User: What surface does this nanobody cover on its target, a VOC family protein from Chloroflexota?

Target sequence: MANPVVYFEIGGRGADGLREFYSELFGWNISEAEAASAAGSPYWFVQGEEGGIPGGIIKTDENMPPNYVMFYVQSDDLQATLDKVVSLGGTAVVPPSDIPGGMGQIAVFMDPEKNVIGLHKWNEKG

Starting nanobody: QVQLQESGGGLVQAGGSLRLSCKASGIDLEYFNVTWYRQAPGKERELVALIRTDGSTKTVDSVKGRFTISRDNVQNTVYLEMNNLKPEDTAVYYCNARFHGRYFNYWGQGTQVTVSS

Predicted structure:
């Protein structure tokens, strides 16, 4: 079975304006993330509609690419997926890492054309 | 697990030189933009120098011509060469590695640089 795309992220220097842009254009429900973004970058959550996926908008600064769009693919075994990425000619960039707040784990790779793709694994239900 | 380790700080006389190192484990710094920041007591943390993945660099005006940032991908290390140091350069210096995404923002614990007159 194919692994689904489960999250998207839009980055830009004028992310405050992007929040208003997408809210007006598509009617997205966008809310500011709590102070957990203490690592410095303001962040907004985009609520997923039924049949769609949720996402985020992040304000970028000089130590990031000025703008980008990326998505995260669900995987039940992030390390095995990264190993397969390498065997297929891609590059593992960020190893599996826990997301604060019990939101599971993420990893990042580049495909052979150097596009940046995220991976996500949910925590087991406790 | 991802870690950044700064080293090379210390006490130096005005006009002296230091070389700071930022060595990473758990990630390859060649895929990251790497920035040196500094924070003096009672002041906000400020960007000092940045090296991007394409090798381009930026240094702020207050240290231009005195500080040089460079990258050694074989040793997985980024350097800040600091020359002609002044008392106003006294601060804790932090290394930051940043990638796309909310969570890929890594900081070292800092290294103290103290410049006496």
């Amino acid at each position: 079975m194919a692994n689904p795309v489960v999250y998207f992220e839009i980055g830009g220097r004028g992310a405050d304006g992007l929040r208003e842009f997408y809210s007006e254009l598509f009617g997205w429900n966008i809310s500011e993330a709590e102070a957990a973004s203490a690592a410095g970058s303001p962040y907004w959550f985009v609520q997923g509609e039924e049949g769609g996926i949720p996402g985020g908008i992040i304000k970028t600064d000089e130590n990031m690419p000025p703008n980008y769009v990326m998505f995260y693919v669900q995987s039940d075994d992030l390390q095995a997926t990264l190993d397969k990425v390498v065997s297929l000619g891609g590059t593992a960039v960020v190893p599996p890492s826990d997301i604060p707040g019990g939101m599971g784990q993420i990893a990042v790779f580049m495909d052979p054309e150097k596009n940046v793709i995220g991976l996500h694994k949910w925590n087991e239900k406790g | 697990q991802v870690q950044l380790q700064e080293s090379g700080g210390g006490l130096v006389q005005a006009g002296g030189s230091l070389r700071l190192s930022c060595k990473a484990s758990g990630i390859d710094l060649e895929y990251f933009n790497v920035t040196w920041y500094r924070q003096a007591p009672g002041k906000e943390r400020e960007l000092v120098a940045l090296i991007r993945t394409d090798g381009s660099t930026k240094t702020v005006d207050s240290v231009k011509g005195r500080f040089t940032i460079s990258r050694d991908n074989v040793q997985n290390t980024v350097y800040l060469e600091m020359n002609n140091l002044k008392p106003e350069d006294t601060a804790v210096y932090y290394c930051n590695a940043r990638f796309h995404g909310r969570y890929f923002n890594y900081w070292g614990q800092g290294t103290q640089v103290t410049v006496s007159s």

Advisor: It covers a largely hydrophobic set of strands, including target V93, I106, V108 and V116, and reaches the loop carrying E62 and N63. CDR3 supplies much of the contact. Numbering is sequential along each chain, rather than by an antibody scheme. However plausible, the structures and binding effects here are computed, not measured.

User: What's the binding outcome of L50->V in the nanobody?

Advisor: A predicted reduction. In CDR2, L50 rests against target E62, whereas the shorter valine only grazes N63. Binder K58 also stops packing against E62, so leucine's reach probably helps seat this target loop. The starting sequence remains the working design.

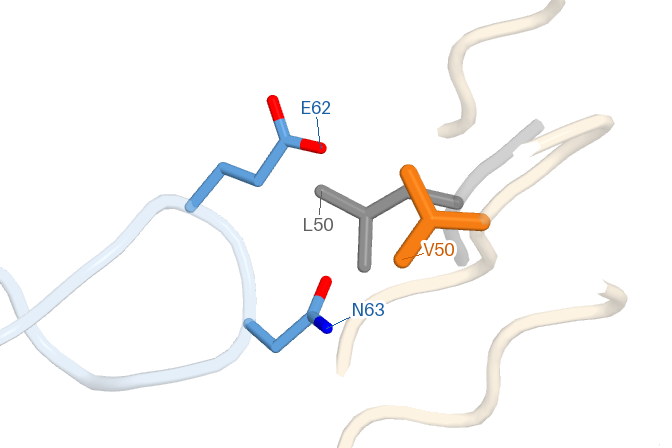
L50->V near target E62 and N63, with the old side chain gray, the new one orange and target residues blue. Only one of the repeated predictions is pictured each time, with dashes for its possible hydrogen bonds; the text counts only contacts that most of the models share.

User: Does R102->F tend to improve or spoil binding?

Advisor: It tends to spoil it in the predictions. This CDR3 arginine lies against target Y43, its backbone hydrogen-bonded to E9. Phenylalanine keeps both contacts and adds S37, but removes a positive charge near the acidic E9, which may be the cost. Arginine stays.

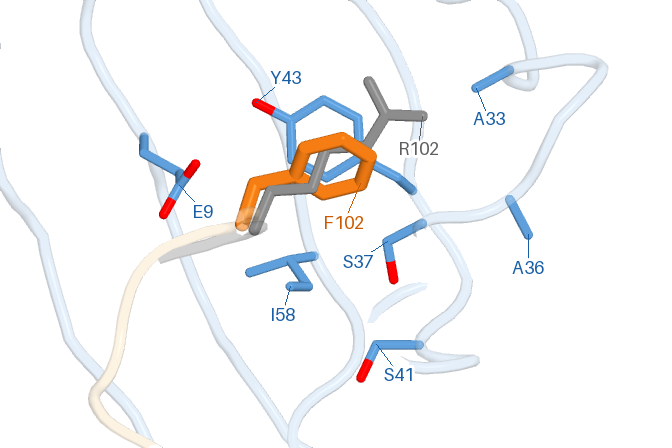
R102->F with target E9, S37 and Y43.

User: Predict the outcome of R102->P on complex formation.

Advisor: Complex formation is predicted to be disfavoured. Proline touches target A36, Y43 and I58, but has neither a charge nor a backbone NH to donate. The backbone bonds from binder positions 101 and 102 to target E9 both disappear, and the change is dropped.

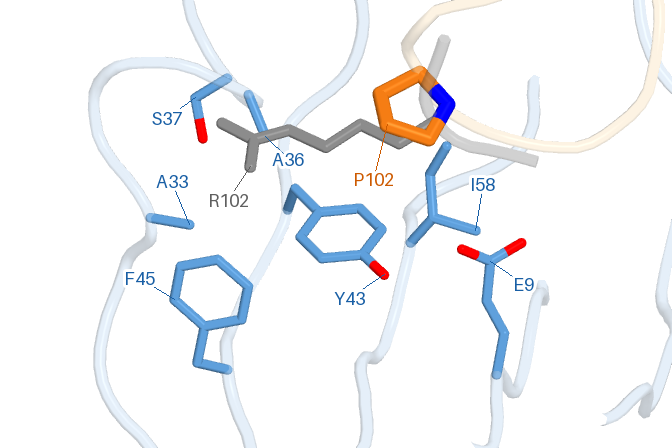
R102->P with target E9, A36, Y43 and I58.

User: What comes of Y31->L/H100->I?

Advisor: A predicted improvement, making this the working design. In CDR1, leucine keeps tyrosine's contact with target V93 but gives up T91 and M110. In CDR3, isoleucine retains histidine's contacts with target P65, Y68 and V116 and adds M70. An aliphatic side chain plausibly suits that greasy patch, though neither change can be credited separately.

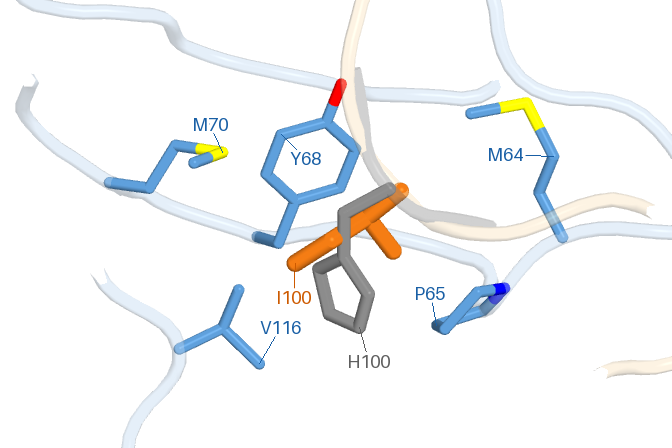
H100->I with target P65, Y68, M70 and V116.

User: Does N96->Y help or hurt?

Advisor: It is expected to help, and is carried forward. At the base of CDR3, asparagine's hydrogen bond to target N63 gives way to tyrosine packing against that residue, while binder T35 gains a bond to it. The broad ring may support N63 better than the small amide does.

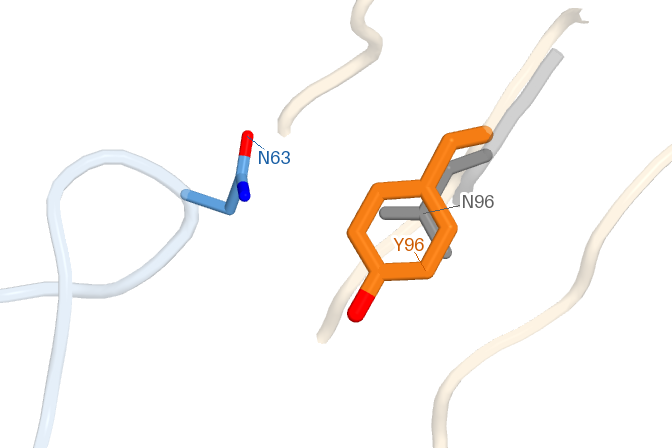
N96->Y with target N63.

User: How would Y103->F affect complex formation?

Advisor: It is predicted to leave it essentially unaffected. Either CDR3 ring sits against target I99, P100 and I106, and only the contact with A38 goes. The hydroxyl seems to contribute little. The working design keeps tyrosine.

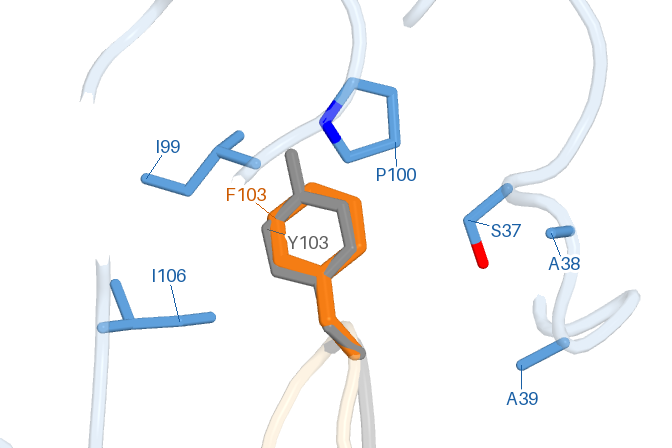
Y103->F with target A38, I99, P100 and I106.

User: What's the outcome of L31->Y/I100->T/G101->H?

Advisor: A large predicted reduction, so none is kept. Tyrosine regains target T91 and M110, but threonine holds only P65, losing Y68, M70 and V116. Histidine presses against target Y68 and M70, replacing glycine's backbone bond to Y68. A new salt bridge from binder R102 to target E9 does not rescue the design. Lost hydrophobic cover and a crowded loop are both possible causes.

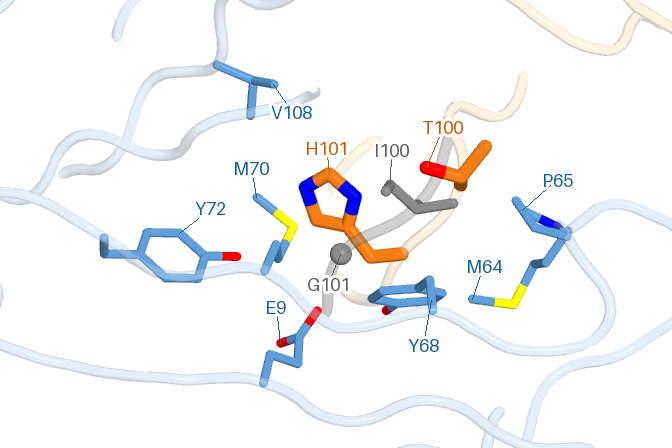
G101->H/I100->T with target E9, P65, Y68 and M70.

User: Does N33->Y/I100->W/R102->Y improve or spoil binding?

Advisor: The predictions say it spoils it, and the working design stands. In CDR1, Y33 trades a bond to the backbone of target N63 for packing along N63, M64 and P65. W100, despite its bulk, loses target M70. Y102 bonds to target E9 and A35 and swaps F45 for I58, but is uncharged. The separate effects cannot be untangled here.

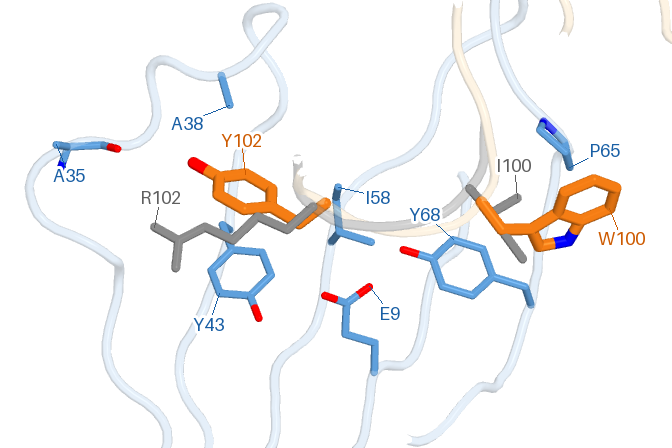
R102->Y/I100->W with target E9, A35, Y43, I58, P65 and Y68.

User: Predict the effect of V34->T on the complex.

Advisor: Complex formation is predicted to be about the same. Neither side chain makes lasting contact with the target from this CDR1 position, and their shapes are similar. Valine stays.

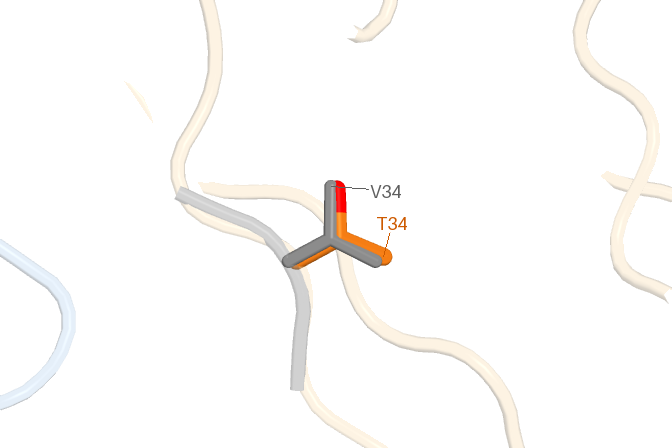
V34->T, with no target residue close enough to show.

User: What happens to binding with F32->D/Y96->F?

Advisor: It falls sharply in the predictions, and the pair is discarded. In CDR1, F32 leans on target V93, while aspartate finds no stable partner. F96 still meets target N63 and adds A39. Replacing a hydrophobic contact with a charge is the likelier culprit, but the loss of tyrosine's hydroxyl could also matter.

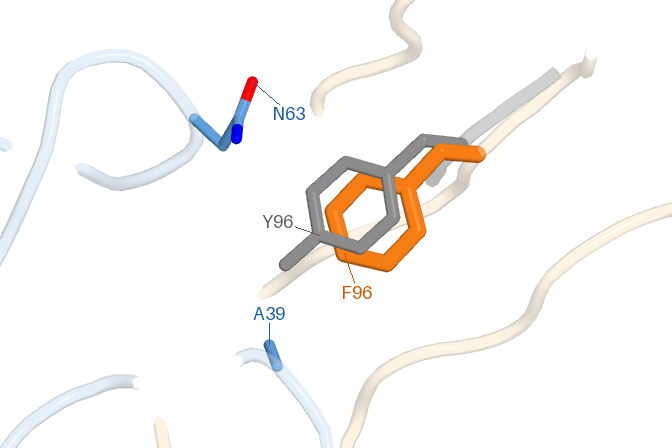
Y96->F with target A39 and N63.

User: Is I100->P/R102->P/Y103->F likely to help or hurt?

Advisor: It is predicted to hurt badly, so it is set aside. Binder P100 loses target M70 and V116, binder P102 loses F45, and F103 exchanges A38 for A39. Proline at 102 is already unfavourable alone, and a second proline may further restrict CDR3 while covering less hydrophobic surface.

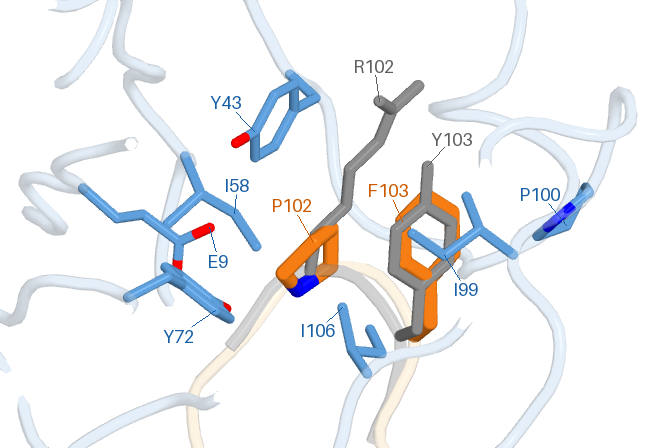
R102->P/Y103->F with target E9, Y43, I99, P100 and I106.

User: How does T57->I/F99->L/Y103->F affect complex formation?

Advisor: Complex formation is predicted to be favoured, and all three enter the working design. Position 57 in CDR2 makes no steady contact with either side chain. In CDR3, L99 keeps target V93 and V108 but loses V116, and F103 loses A38. Since Y103->F alone is neutral, the other changes may be responsible, but the contacts do not explain the gain.

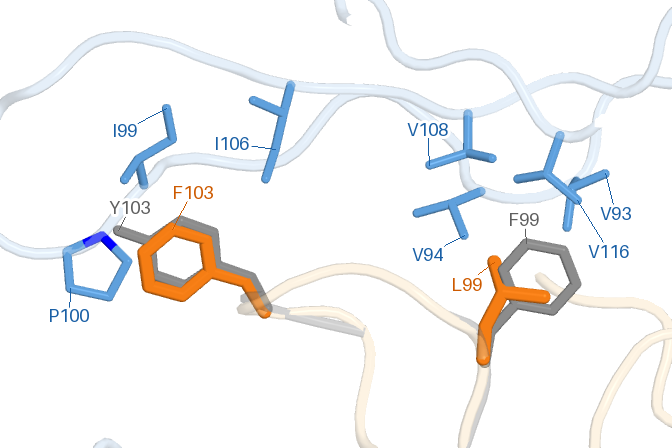
F99->L/Y103->F with target V93, I99, P100, I106, V108 and V116.

User: What's the binding outcome of D28->K?

Advisor: No meaningful shift is predicted. Neither residue engages the target from this part of CDR1, which probably explains why reversing the charge matters so little. Aspartate stays.

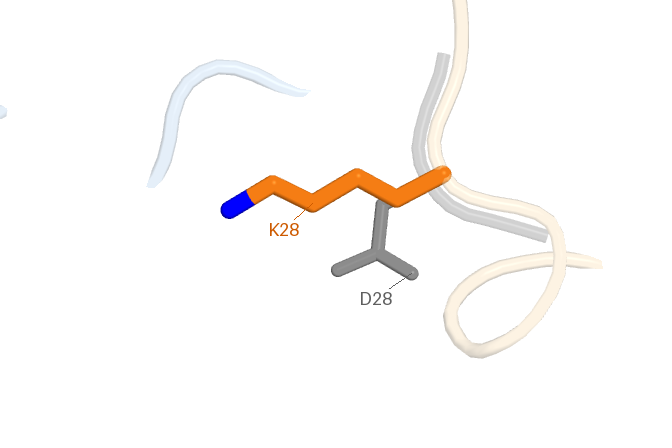
D28->K, with no target residue within drawing range.

User: Does R52->G tend to improve or spoil binding?

Advisor: It seems to do neither in the predictions. This CDR2 arginine only brushes target E62, and glycine makes no lasting contact. Despite their opposite charges, R52 and E62 apparently form no important pair. The working design is unchanged.

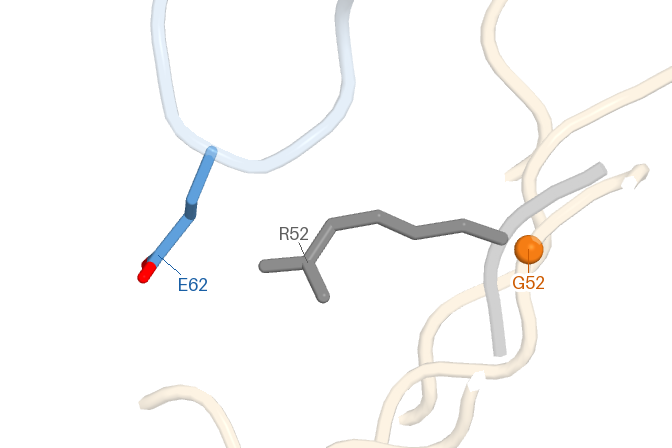
R52->G with target E62.

User: Predict the outcome of R102->E.

Advisor: Complex formation is predicted to be strongly disfavoured. Glutamate keeps target Y43 and makes a backbone bond to E9, but loses F45 and brings a negative charge near E9. Repulsion would fit the pattern, since neutral replacements do worse than arginine and the acidic one far worse. Arginine stays.

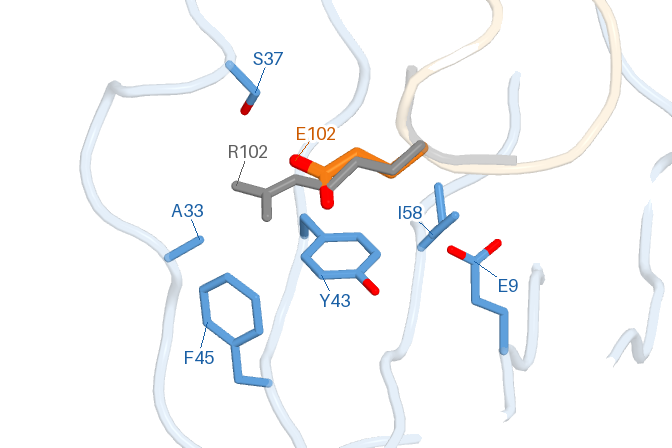
R102->E with target E9, Y43 and F45.

User: What about F103->Y?

Advisor: No real shift is expected. Tyrosine recovers target A38 alongside I99, P100 and I106, and binder R98 and N105 gain bonds to the target backbone nearby. These additions bring no clear benefit, again suggesting that the ring is what counts. Phenylalanine stays.

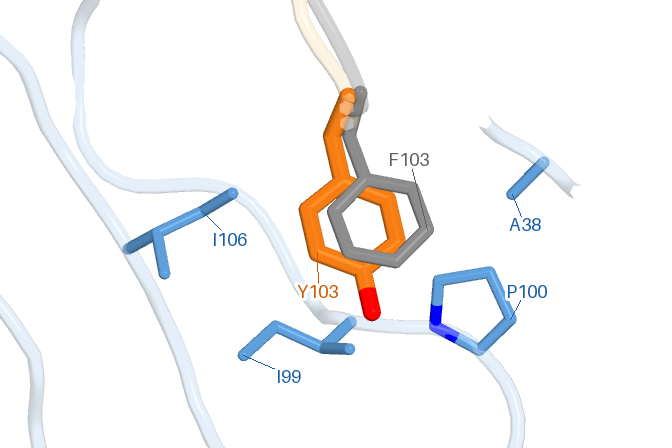
F103->Y with target A38, I99, P100 and I106.

User: Does N33->Y by itself improve or spoil binding?

Advisor: It is predicted to improve it, and joins the working design. Asparagine touches target N63 and bonds to its backbone, whereas tyrosine lies along N63, M64 and P65. The broader packing seems to outweigh losing that bond and the one from binder T35 to N63. The earlier setback with N33->Y/I100->W/R102->Y therefore probably comes from its CDR3 changes.

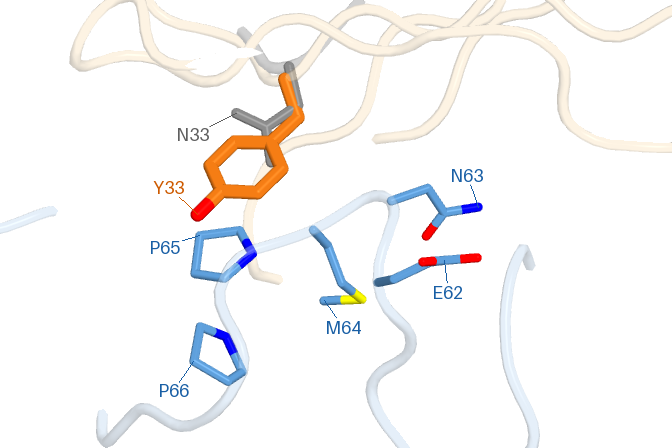
N33->Y with target N63, M64 and P65.

User: How would Y33->R affect the complex?

Advisor: Complex formation is predicted to be disfavoured. Arginine bonds to the backbone of target E62 and M64, but loses P65 and comes close to the like-charged target R13. As with asparagine, hydrogen bonds seem a poor substitute for a ring on this loop. Tyrosine stays.

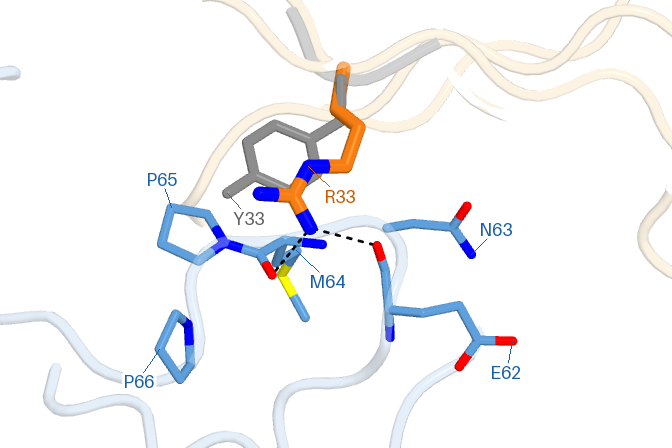
Y33->R with target E62, N63, M64 and P65.

User: Which design comes out best overall?

Advisor: The one carrying Y31->L/N33->Y/T57->I/N96->Y/F99->L/H100->I/Y103->F. It is predicted to bind far better than the start, with a confidently modelled interface.

Its sequence is: QVQLQESGGGLVQAGGSLRLSCKASGIDLELFYVTWYRQAPGKERELVALIRTDGSIKTVDSVKGRFTISRDNVQNTVYLEMNNLKPEDTAVYYCYARLIGRFFNYWGQGTQVTVSS

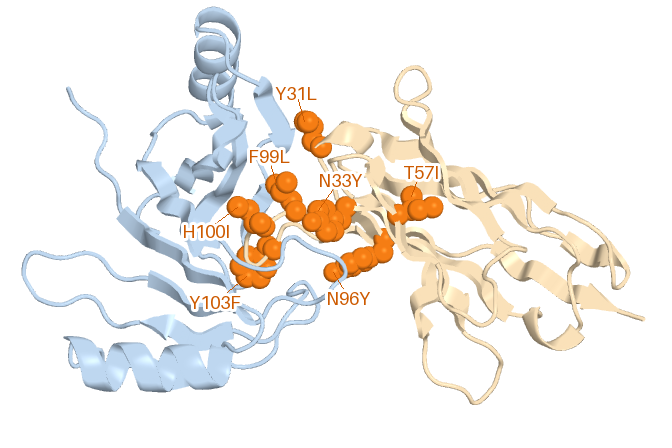
The final complex, with the target pale blue, the binder pale orange and side chains that differ from the start as orange spheres.

User: What does this target want from a binder?

Advisor: The predictions favour hydrophobic cover over its strands. Binder L31, F32 and L99 gather around target V93, I100 spans P65, Y68, M70 and V116, and F104 meets V94, I106 and V108, though none of these is tested alone. Binder position 103 accepts either phenylalanine or tyrosine against target I99, P100 and I106.

On the target loop from E62 to P65, they favour tyrosines at binder positions 33 and 96 and leucine at 50, with K58 providing a salt bridge to E62. Near target E9, they favour arginine at binder position 102, beside a glycine at 101 whose backbone bonds to E9 and Y68.

They argue against replacing binder R102, above all with an acid, and against valine at 50 or arginine at 33. Aspartate at 32, histidine at 101 and threonine, tryptophan or proline at 100 are suspect, but appear only in combinations. The changes tried at binder positions 28, 34 and 52 make little predicted difference.